# Designing a Minibinder for a DUF5615 Domain Protein

## The target and its site

The target was a DUF5615 domain-containing protein from unclassified Betaproteobacteria; the sequence used may be only one domain of it. The binder was a 64-residue minibinder, two helices joined by a loop. All the structures and outcomes described here came from computation, and none were measured.

Target sequence: MLLLIDENVPDSVAKFFAARGHEVRFVRDLFPGGTPDPVIATWGNRVSAIVVTWDHDFEHLISRVPKGSKSAFHRLGRISFRCREPRGLELAQRWIASIEFHYEQALSRDDIRMIIQIQENGFKAW

Starting design: SLEEIINEALRYLVAALERFLEIIDEFFDTSDYDEVEDELADMEDIIVDLIDALIEAKIKLKEQ

A model of the two together, with the target as the first chain:
């Protein structure tokens, strides 16, 4: 997976994904400071990245009106965490096999994006 | 440095794409937008491809 790590993601979670063998890139290393989320998402969609985030604002990126816009984000994946940050590593470790399974399933679809939400007590995939 | 030049170019292209996305959102579904929709989509692709090329260059420089 090509994972695009948002600023608010604990380093331990990013390191875990990298140790699992995924390509990990930090938003802060790629884009100038203050780059708006829509720009990051448009680029991420172009390269079929998966955004790792604690921020609900990224959920709004996929709700853009699709008519006439290539920014519909149909190739932009997301792993969002709805848990306290100290639990991030534990929950990433718990669900990594399910995350990777859903990624493989997404690759077999016309819409190759993976949408996952990790919660304190659960896991959602779409 | 070469990295500084790449970062400066990225700032301009990021600002251009941000403004372009704002224009699309503001004028979406108007008759003027519908008339030039294909041209605007092509321009978005070009700007994003330029940004991607600069990001790839940054990654390559940092991995050396």
């Amino acid at each position: 997976m090509l994972l695009l790590i948002d600023e608010n993601v604990p380093d331990s979670v990013a390191k875990f994904f990298a140790a699992r063998g995924h390509e990990v890139r930090f938003v802060r290393d790629l884009f100038p400071g203050g780059t708006p989320d829509p720009v990051i998402a448009t680029w991420g969609n172009r390269v079929s990245a998966i955004v790792v985030t604690w921020d609900h604002d990224f959920e709004h990126l996929i709700s853009r009106v699709p008519k006439g816009s290539k920014s519909a984000f149909h190739r932009l994946g997301r792993i969002s965490f709805r848990c306290r940050e100290p639990r991030g590593l534990e929950l990433a470790q718990r669900w990594i096999a399910s995350i990777e399974f859903h990624y493989e399933q997404a690759l077999s679809r016309d819409d190759i994006r993976m949408i996952i939400q990790i919660q304190e007590n659960g896991f959602k995939a779409w | 440095s070469l990295e500084e030049i790449i970062n400066e170019a990225l700032r301009y292209l990021v600002a251009a794409l941000e403004r372009f996305l704002e224009i699309i959102d503001e004028f979406f579904d108007t008759s003027d937008y519908d008339e030039v929709e294909d041209e605007l989509a092509d321009m978005e692709d070009i700007i994003v491809d330029l940004i991607d090329a600069l990001i790839e260059a940054k990654i390559k420089l940092k991995e050396q």

The target's site was mixed in character. Its greasy part comprised Leu30, Phe31, Pro32, Pro36, Pro38, Val39, Trp43 and Val47. Around this lay charged residues: Arg25, Asp29 and Arg46, with Lys67 and Lys70 in a loop beside Gly68.

In the starting model, the binder's first helix laid Leu10, Val14, Leu17 and Leu21 along the target's prolines, Val39 and Thr42. Its second helix mixed chemistries: Ile55 and Ile59 covered nonpolar surface, Asp49 and Glu63 formed salt bridges with Arg46 and Arg25, and Asp52 and Lys58 made hydrogen bonds. Each mutant below was compared with the incumbent, the best design up to that point.

## K58L

Swapping Lys58 for leucine on the binder's second helix was predicted to be strongly deleterious. The lysine side chain had hydrogen-bonded to the backbone of the target's Asp29 and Leu30. With leucine, the model could no longer place the binder reliably. A likely reason is that leucine cannot form hydrogen bonds through its side chain, leaving those backbone groups unsatisfied. The starting design remained the incumbent.

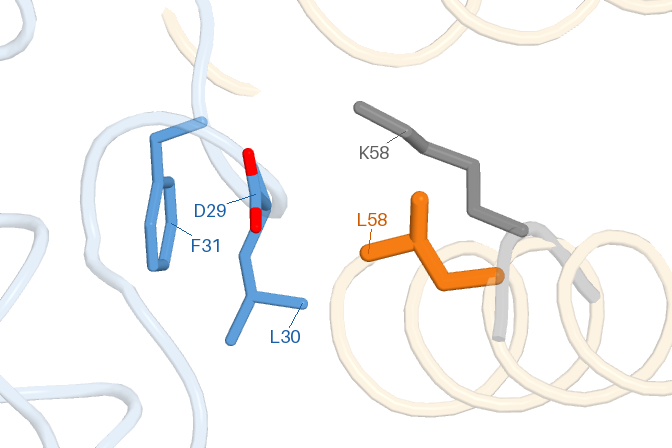
K58L on the binder, laid onto the earlier design's pose, with the old side chain gray, the new one orange, and target residues Asp29, Leu30 and Phe31 blue. These views use one predicted model apiece and draw its polar contacts as dashes; the discussion ignores those that don't recur across predictions.

## V48E + E63M

This double mutant, with both swaps on the second helix, scored far below the incumbent. Val48 had rested against the target's Arg46, while Glu63 had formed a salt bridge with the target's Arg25. Neither new side chain had a dependable placement. Methionine carries no charge to pair with Arg25, which may have contributed, but the two swaps were never separated. Neither was kept.

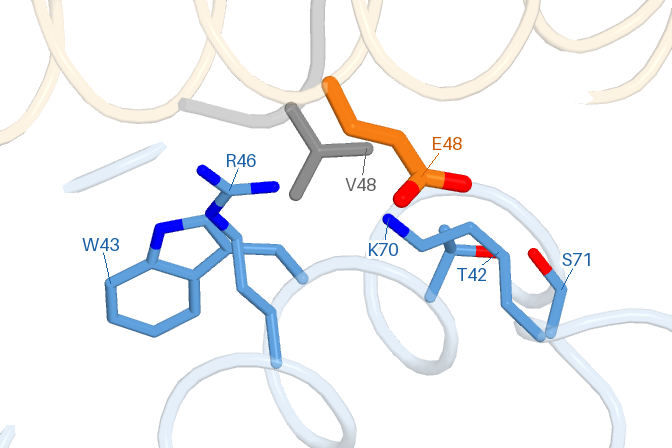
V48E on the binder, with target residues Thr42, Trp43, Arg46, Lys70 and Ser71.

## L21F + I51V

Changing Leu21 on the first helix to phenylalanine and Ile51 on the second to valine was computed to be unfavorable. Leu21 had touched the target's Pro38; Phe21 reached Val39, Thr42 and Pro66 as well. Position 51 kept only its faint contact with Phe31 and Trp43, and the binder's Leu17 let go of Thr42. More contact did not mean a better score. The larger ring may have fitted poorly, though the pairing leaves that open. The incumbent stood.

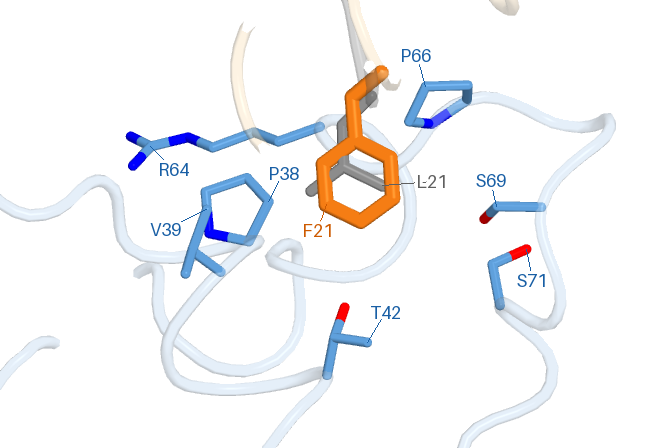
L21F on the binder, with target residues including Pro38, Val39, Thr42 and Pro66.

## T30R

Placing arginine at Thr30, in the loop between the binder's helices, was predicted to be neutral. Neither side chain had a lasting contact with the target, which is consistent with the flat result. The swap was not carried forward.

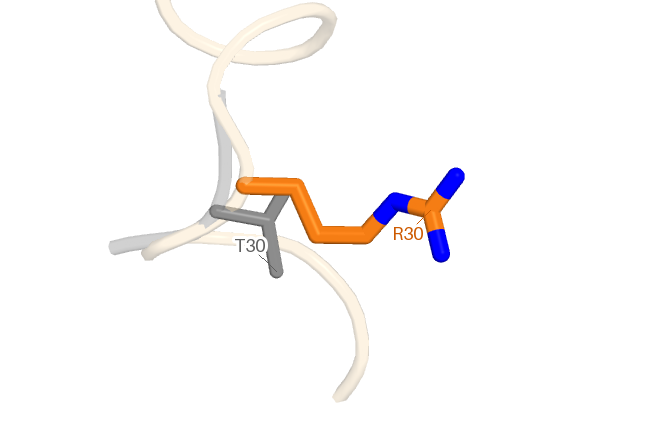
T30R in the binder's loop, with no target residue close enough to be drawn.

## E44Y + K62H

With tyrosine at Glu44 and histidine at Lys62, both on the second helix, the mutant was far inferior by the score. The originals had made only slight contact, Glu44 with the target's Thr42 and Lys62 with its Asp29, yet the mutant had no trustworthy pose. Histidine is usually less positively charged than lysine, so it may have suited Asp29 less well. The data cannot say which swap did the harm, and both were dropped.

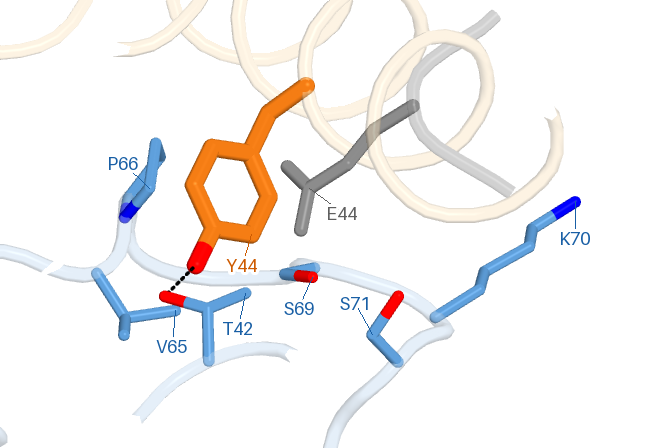
E44Y on the binder, with target residues including Thr42, Pro66, Ser69, Lys70 and Ser71.

## E56K

Reversing the charge at Glu56, on the second helix, was predicted to be beneficial, and the mutant became the incumbent. The contacts do not explain why: neither glutamate nor lysine held on to any target residue. Lys56 was carried into every later mutant.

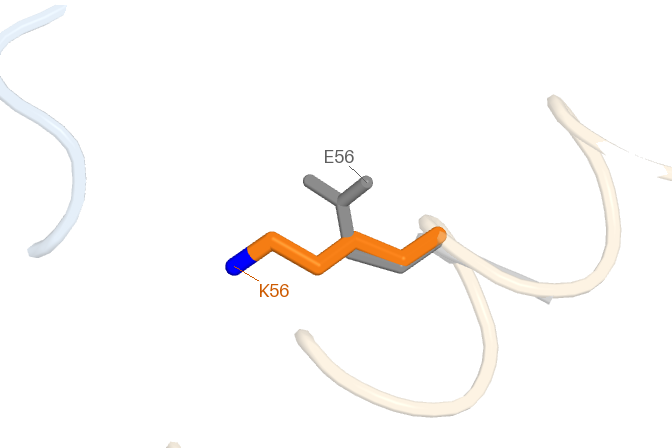
E56K on the binder, with no target residue close enough to be drawn.

## L21E

Glutamate in place of Leu21, on the first helix, was computed to be highly unfavorable. The leucine's contact with the target's Pro38 vanished, and the glutamate found no steady partner. The probable cause is polarity: a charged side chain gains little beside proline and valine. Leu21 stayed.

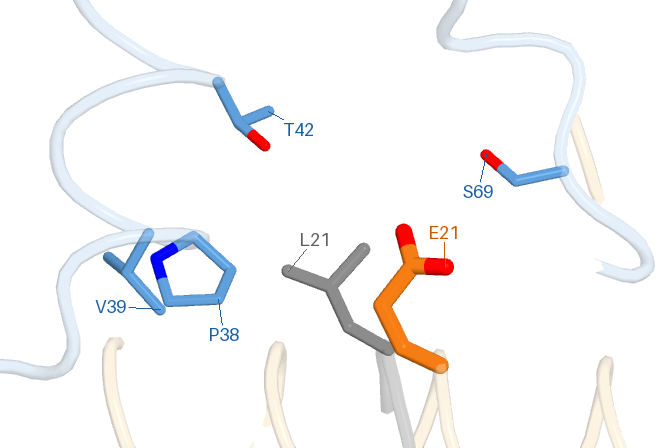
L21E on the binder, with target residues Pro38, Val39, Thr42 and Ser69.

## N7E + E18Y

Two first-helix swaps, Asn7 to glutamate and Glu18 to tyrosine, together scored above the incumbent. Residue 7 went from no contact to a glancing one with the target's Pro32. Residue 18 had touched Pro36, and as tyrosine it also covered Pro38 and Val39. An aromatic ring generally suits proline-rich surface, which may account for some of the gain. Elsewhere, the side chains of the binder's Tyr33 and Glu44 picked up hydrogen bonds to the target's Gly68 and to Ser69 and Ser71, respectively. The credit cannot be divided between the swaps, and both joined the incumbent.

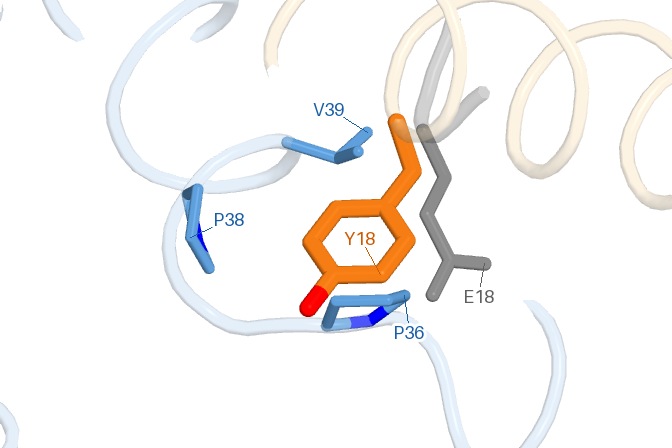
E18Y on the binder, with target residues Pro36, Pro38 and Val39.

## R11M + D52F

Arg11 on the first helix became methionine and Asp52 on the second became phenylalanine, a combination predicted to be severely deleterious. Met11 still touched the target's Pro32, as the arginine had. Phe52 covered Trp43 and Val47 but gave up the aspartate's hydrogen bond to Trp43. That lost polar partner is a plausible cause, though R11M was never tested alone. Other contacts shifted in both directions, and the incumbent was unchanged.

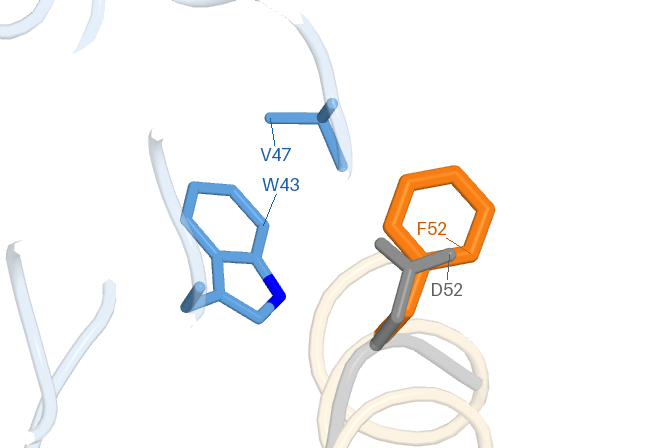
D52F on the binder, with target residues Trp43 and Val47.

## M43T

Exchanging Met43 for threonine on the second helix left the score about level with the incumbent's. Neither residue had a lasting target contact, so there was little at the interface to gain or lose. Met43 was retained.

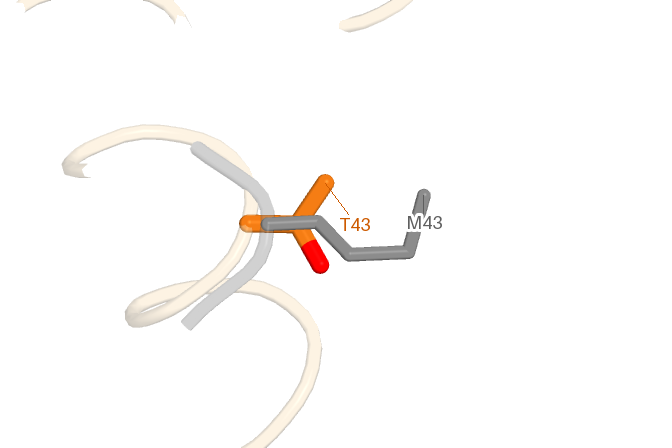
M43T on the binder, with no target residue close enough to be drawn.

## L21M

Methionine at Leu21 was predicted to be essentially neutral. It kept the contact with the target's Pro38, probably because it is nonpolar like leucine and similar in size. Losses elsewhere, including Leu17's contact with Thr42 and Glu44's hydrogen bonds to Ser69 and Ser71, brought no clear penalty. The incumbent kept its leucine.

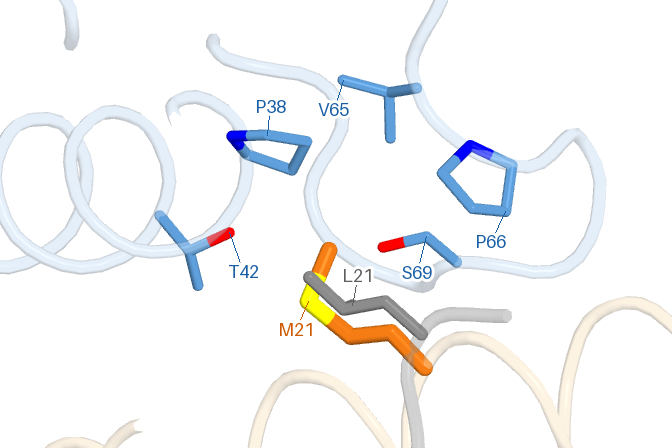
L21M on the binder, with target residues including Pro38, Thr42, Pro66 and Ser69.

## E44K + D49Q

Two acids on the second helix were replaced, Glu44 by lysine and Asp49 by glutamine, and the mutant was neither superior nor inferior by the score. Glu44's hydrogen bonds to the target's Ser69, Lys70 and Ser71 disappeared. Asp49's salt bridge with Arg46 gave way to uncharged contact with the same residue. Val48 meanwhile gained contact with Thr42 and Trp43, which may have offset the losses. Neither swap was adopted.

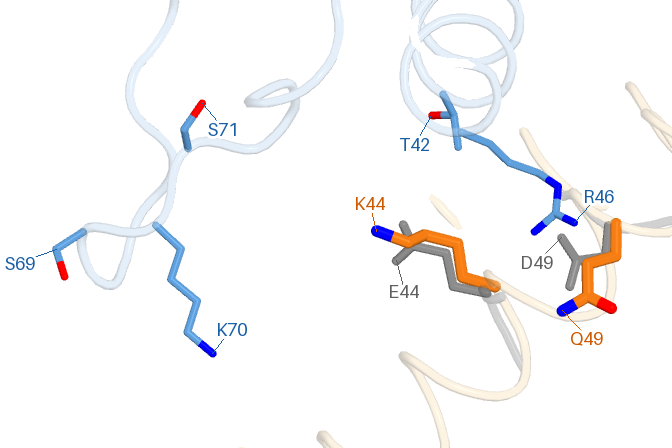
E44K and D49Q on the binder, with target residues Thr42, Arg46, Ser69, Lys70 and Ser71.

## F28V

Trimming Phe28, in the binder's loop, to valine was computed to make almost no difference. The phenylalanine had lain against the target's Lys67 and Gly68; the smaller valine had no steady contact, probably because it was too short. Tyr33's hydrogen bond to the backbone of Gly68 also went. The model therefore placed little weight on this edge of the site. Phe28 remained.

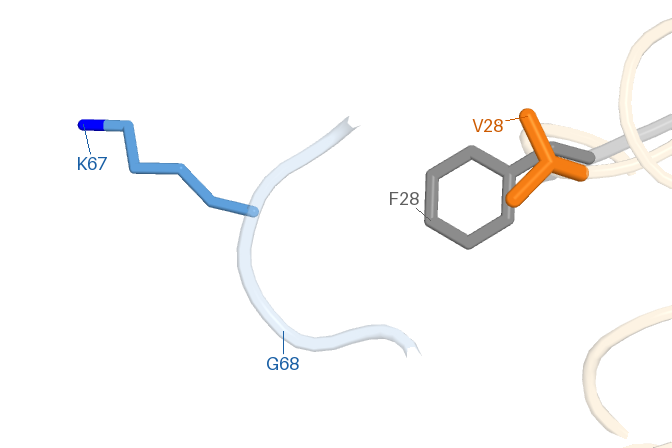
F28V in the binder's loop, with target residues Lys67 and Gly68.

## A41M

Enlarging Ala41 to methionine on the second helix was predicted to be neutral. Both side chains touched the target's Lys70, so the extra size brought no new partner, while Glu44 lost its hydrogen bond to the backbone of Ser71. The incumbent held.

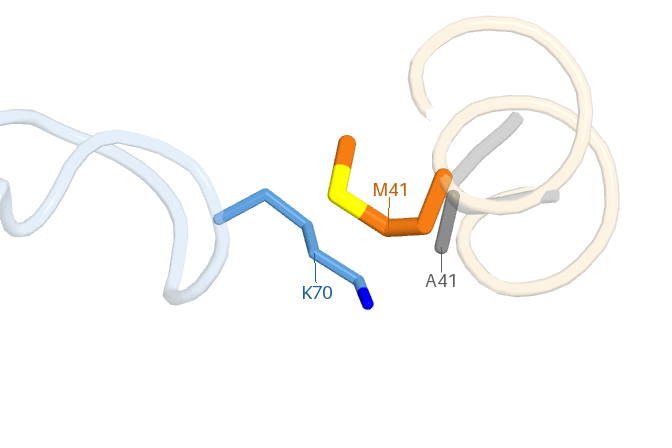
A41M on the binder, with target residue Lys70.

## I55P

Proline at Ile55, within the second helix, scored far below the incumbent. The isoleucine had covered the target's Leu30, Phe31 and Trp43, and the mutant had no reliable pose. Proline commonly disrupts helices, so the damage may have reached beyond this one side chain. Ile55 was kept.

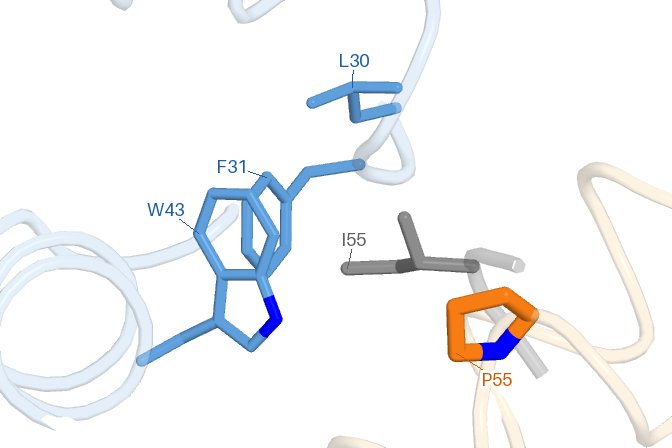
I55P on the binder, laid onto the earlier design's pose, with target residues Leu30, Phe31 and Trp43.

## Y33K + K58Y

Lysine at Tyr33 and tyrosine at Lys58, both on the second helix, made a mutant computed to be extremely unfavorable. Both original side chains had hydrogen-bonded to target backbone, Tyr33 at Gly68 and Lys58 at Asp29 and Leu30. Neither replacement could be placed with confidence. Since K58L had failed on its own, losing Lys58 is the likelier cause, but this pair does not prove it. Both swaps were discarded.

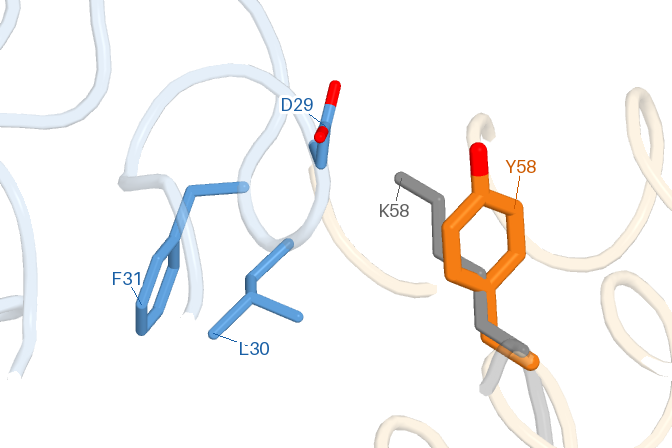
K58Y on the binder, laid onto the earlier design's pose, with target residues Asp29, Leu30 and Phe31.

## E7G + V14L

Glycine at Glu7 and leucine at Val14, both on the first helix, gave a mutant inferior by the score. Leu14 kept the valine's contacts with the target's Thr35 and Val39 and added Phe31 and Pro32. Gly7, however, lost its light touch on Pro32, as did Leu10 its own contact there, and Tyr18 came away from Pro38. Glycine tends to loosen helices, which might explain the slackening, but the swaps were not tested apart. The incumbent was unchanged.

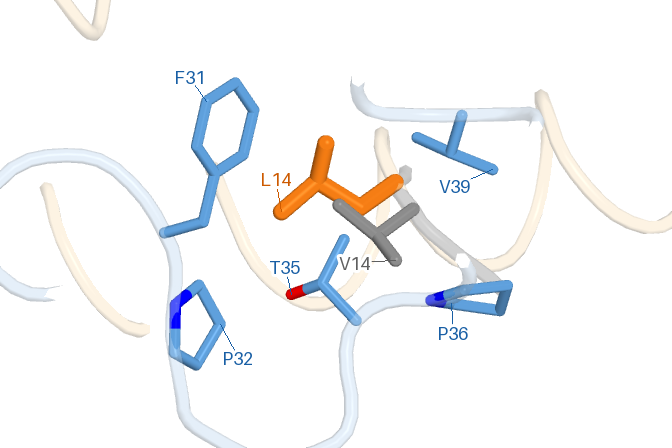
V14L on the binder, with target residues Phe31, Pro32, Thr35, Pro36 and Val39.

## F20T

Threonine in place of Phe20, on the first helix, was predicted to be beneficial, and the mutant became the incumbent. Neither residue had a steady target contact. Around them, Asp25 gained contact with the target's Lys67, and Val48 with Thr42 and Trp43, while Glu44 lost its hydrogen bonds to Ser69 and Ser71. These mixed changes do not settle where the gain came from.

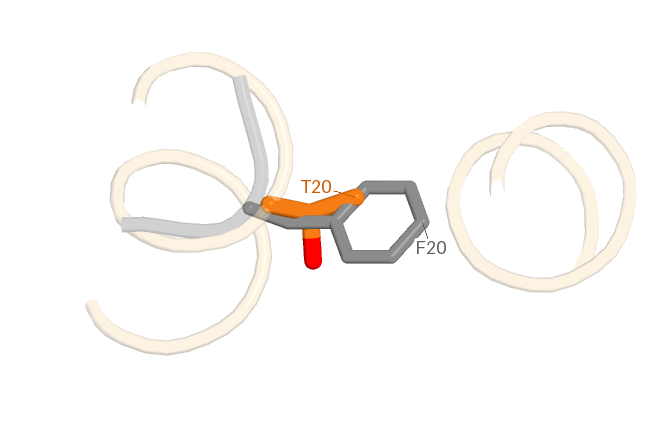
F20T on the binder, with no target residue close enough to be drawn.

## The final design

The best design overall combined N7E, E18Y, F20T and E56K, and it scored far above the starting design.

Final design: SLEEIIEEALRYLVAALYRTLEIIDEFFDTSDYDEVEDELADMEDIIVDLIDALIKAKIKLKEQ

Its interface was modelled with confidence. Tyr18 covered Pro36, Pro38 and Val39 of the target, and Ile55 covered Leu30, Phe31 and Trp43. Asp45 and Asp49 paired with Arg46, Lys62 with Asp29, and Glu63 with Arg25. Whether it binds in reality is unknown.

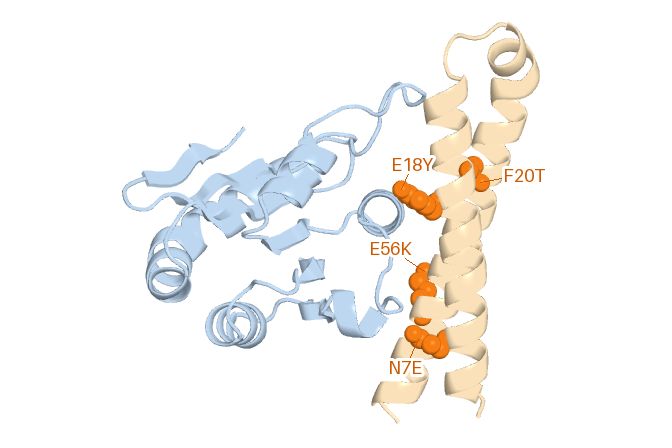
The whole final complex, with the target pale blue, the binder pale orange, and the side chains that differ from the start shown as orange spheres.

## What this target wants from a binder

The predictions favored a nonpolar first helix against the target's Pro32 to Thr42 stretch. Position 21 wanted a medium-sized nonpolar side chain: leucine and methionine scored alike, glutamate failed badly, and phenylalanine did worse in a pair. Tyrosine at 18 looked promising over the prolines, though it arrived together with N7E. Leu10, Val14 and Leu17 supplied more nonpolar contact, but only Val14 was varied, and only in a pair.

On the second helix, the clearest need was lysine at 58, facing the backbone of Asp29 and Leu30. Ile55 covered the greasy patch around Trp43, and proline there was to be avoided. Keeping Asp52 near Trp43 and Glu63 near Arg25 was the safer choice, although both were replaced only in failed pairs. Asp49's charge seemed less critical, since glutamine there was tolerated alongside E44K.

The edge near Lys67 to Ser71 was forgiving: contacts from positions 28, 41 and 44 could change with little predicted cost, although tyrosine at 44 belonged to a failed pair. Finally, two gains came from positions without steady target contact, 20 and 56. The predictions thus favored testing such sites too, while counting contacts alone proved a poor guide.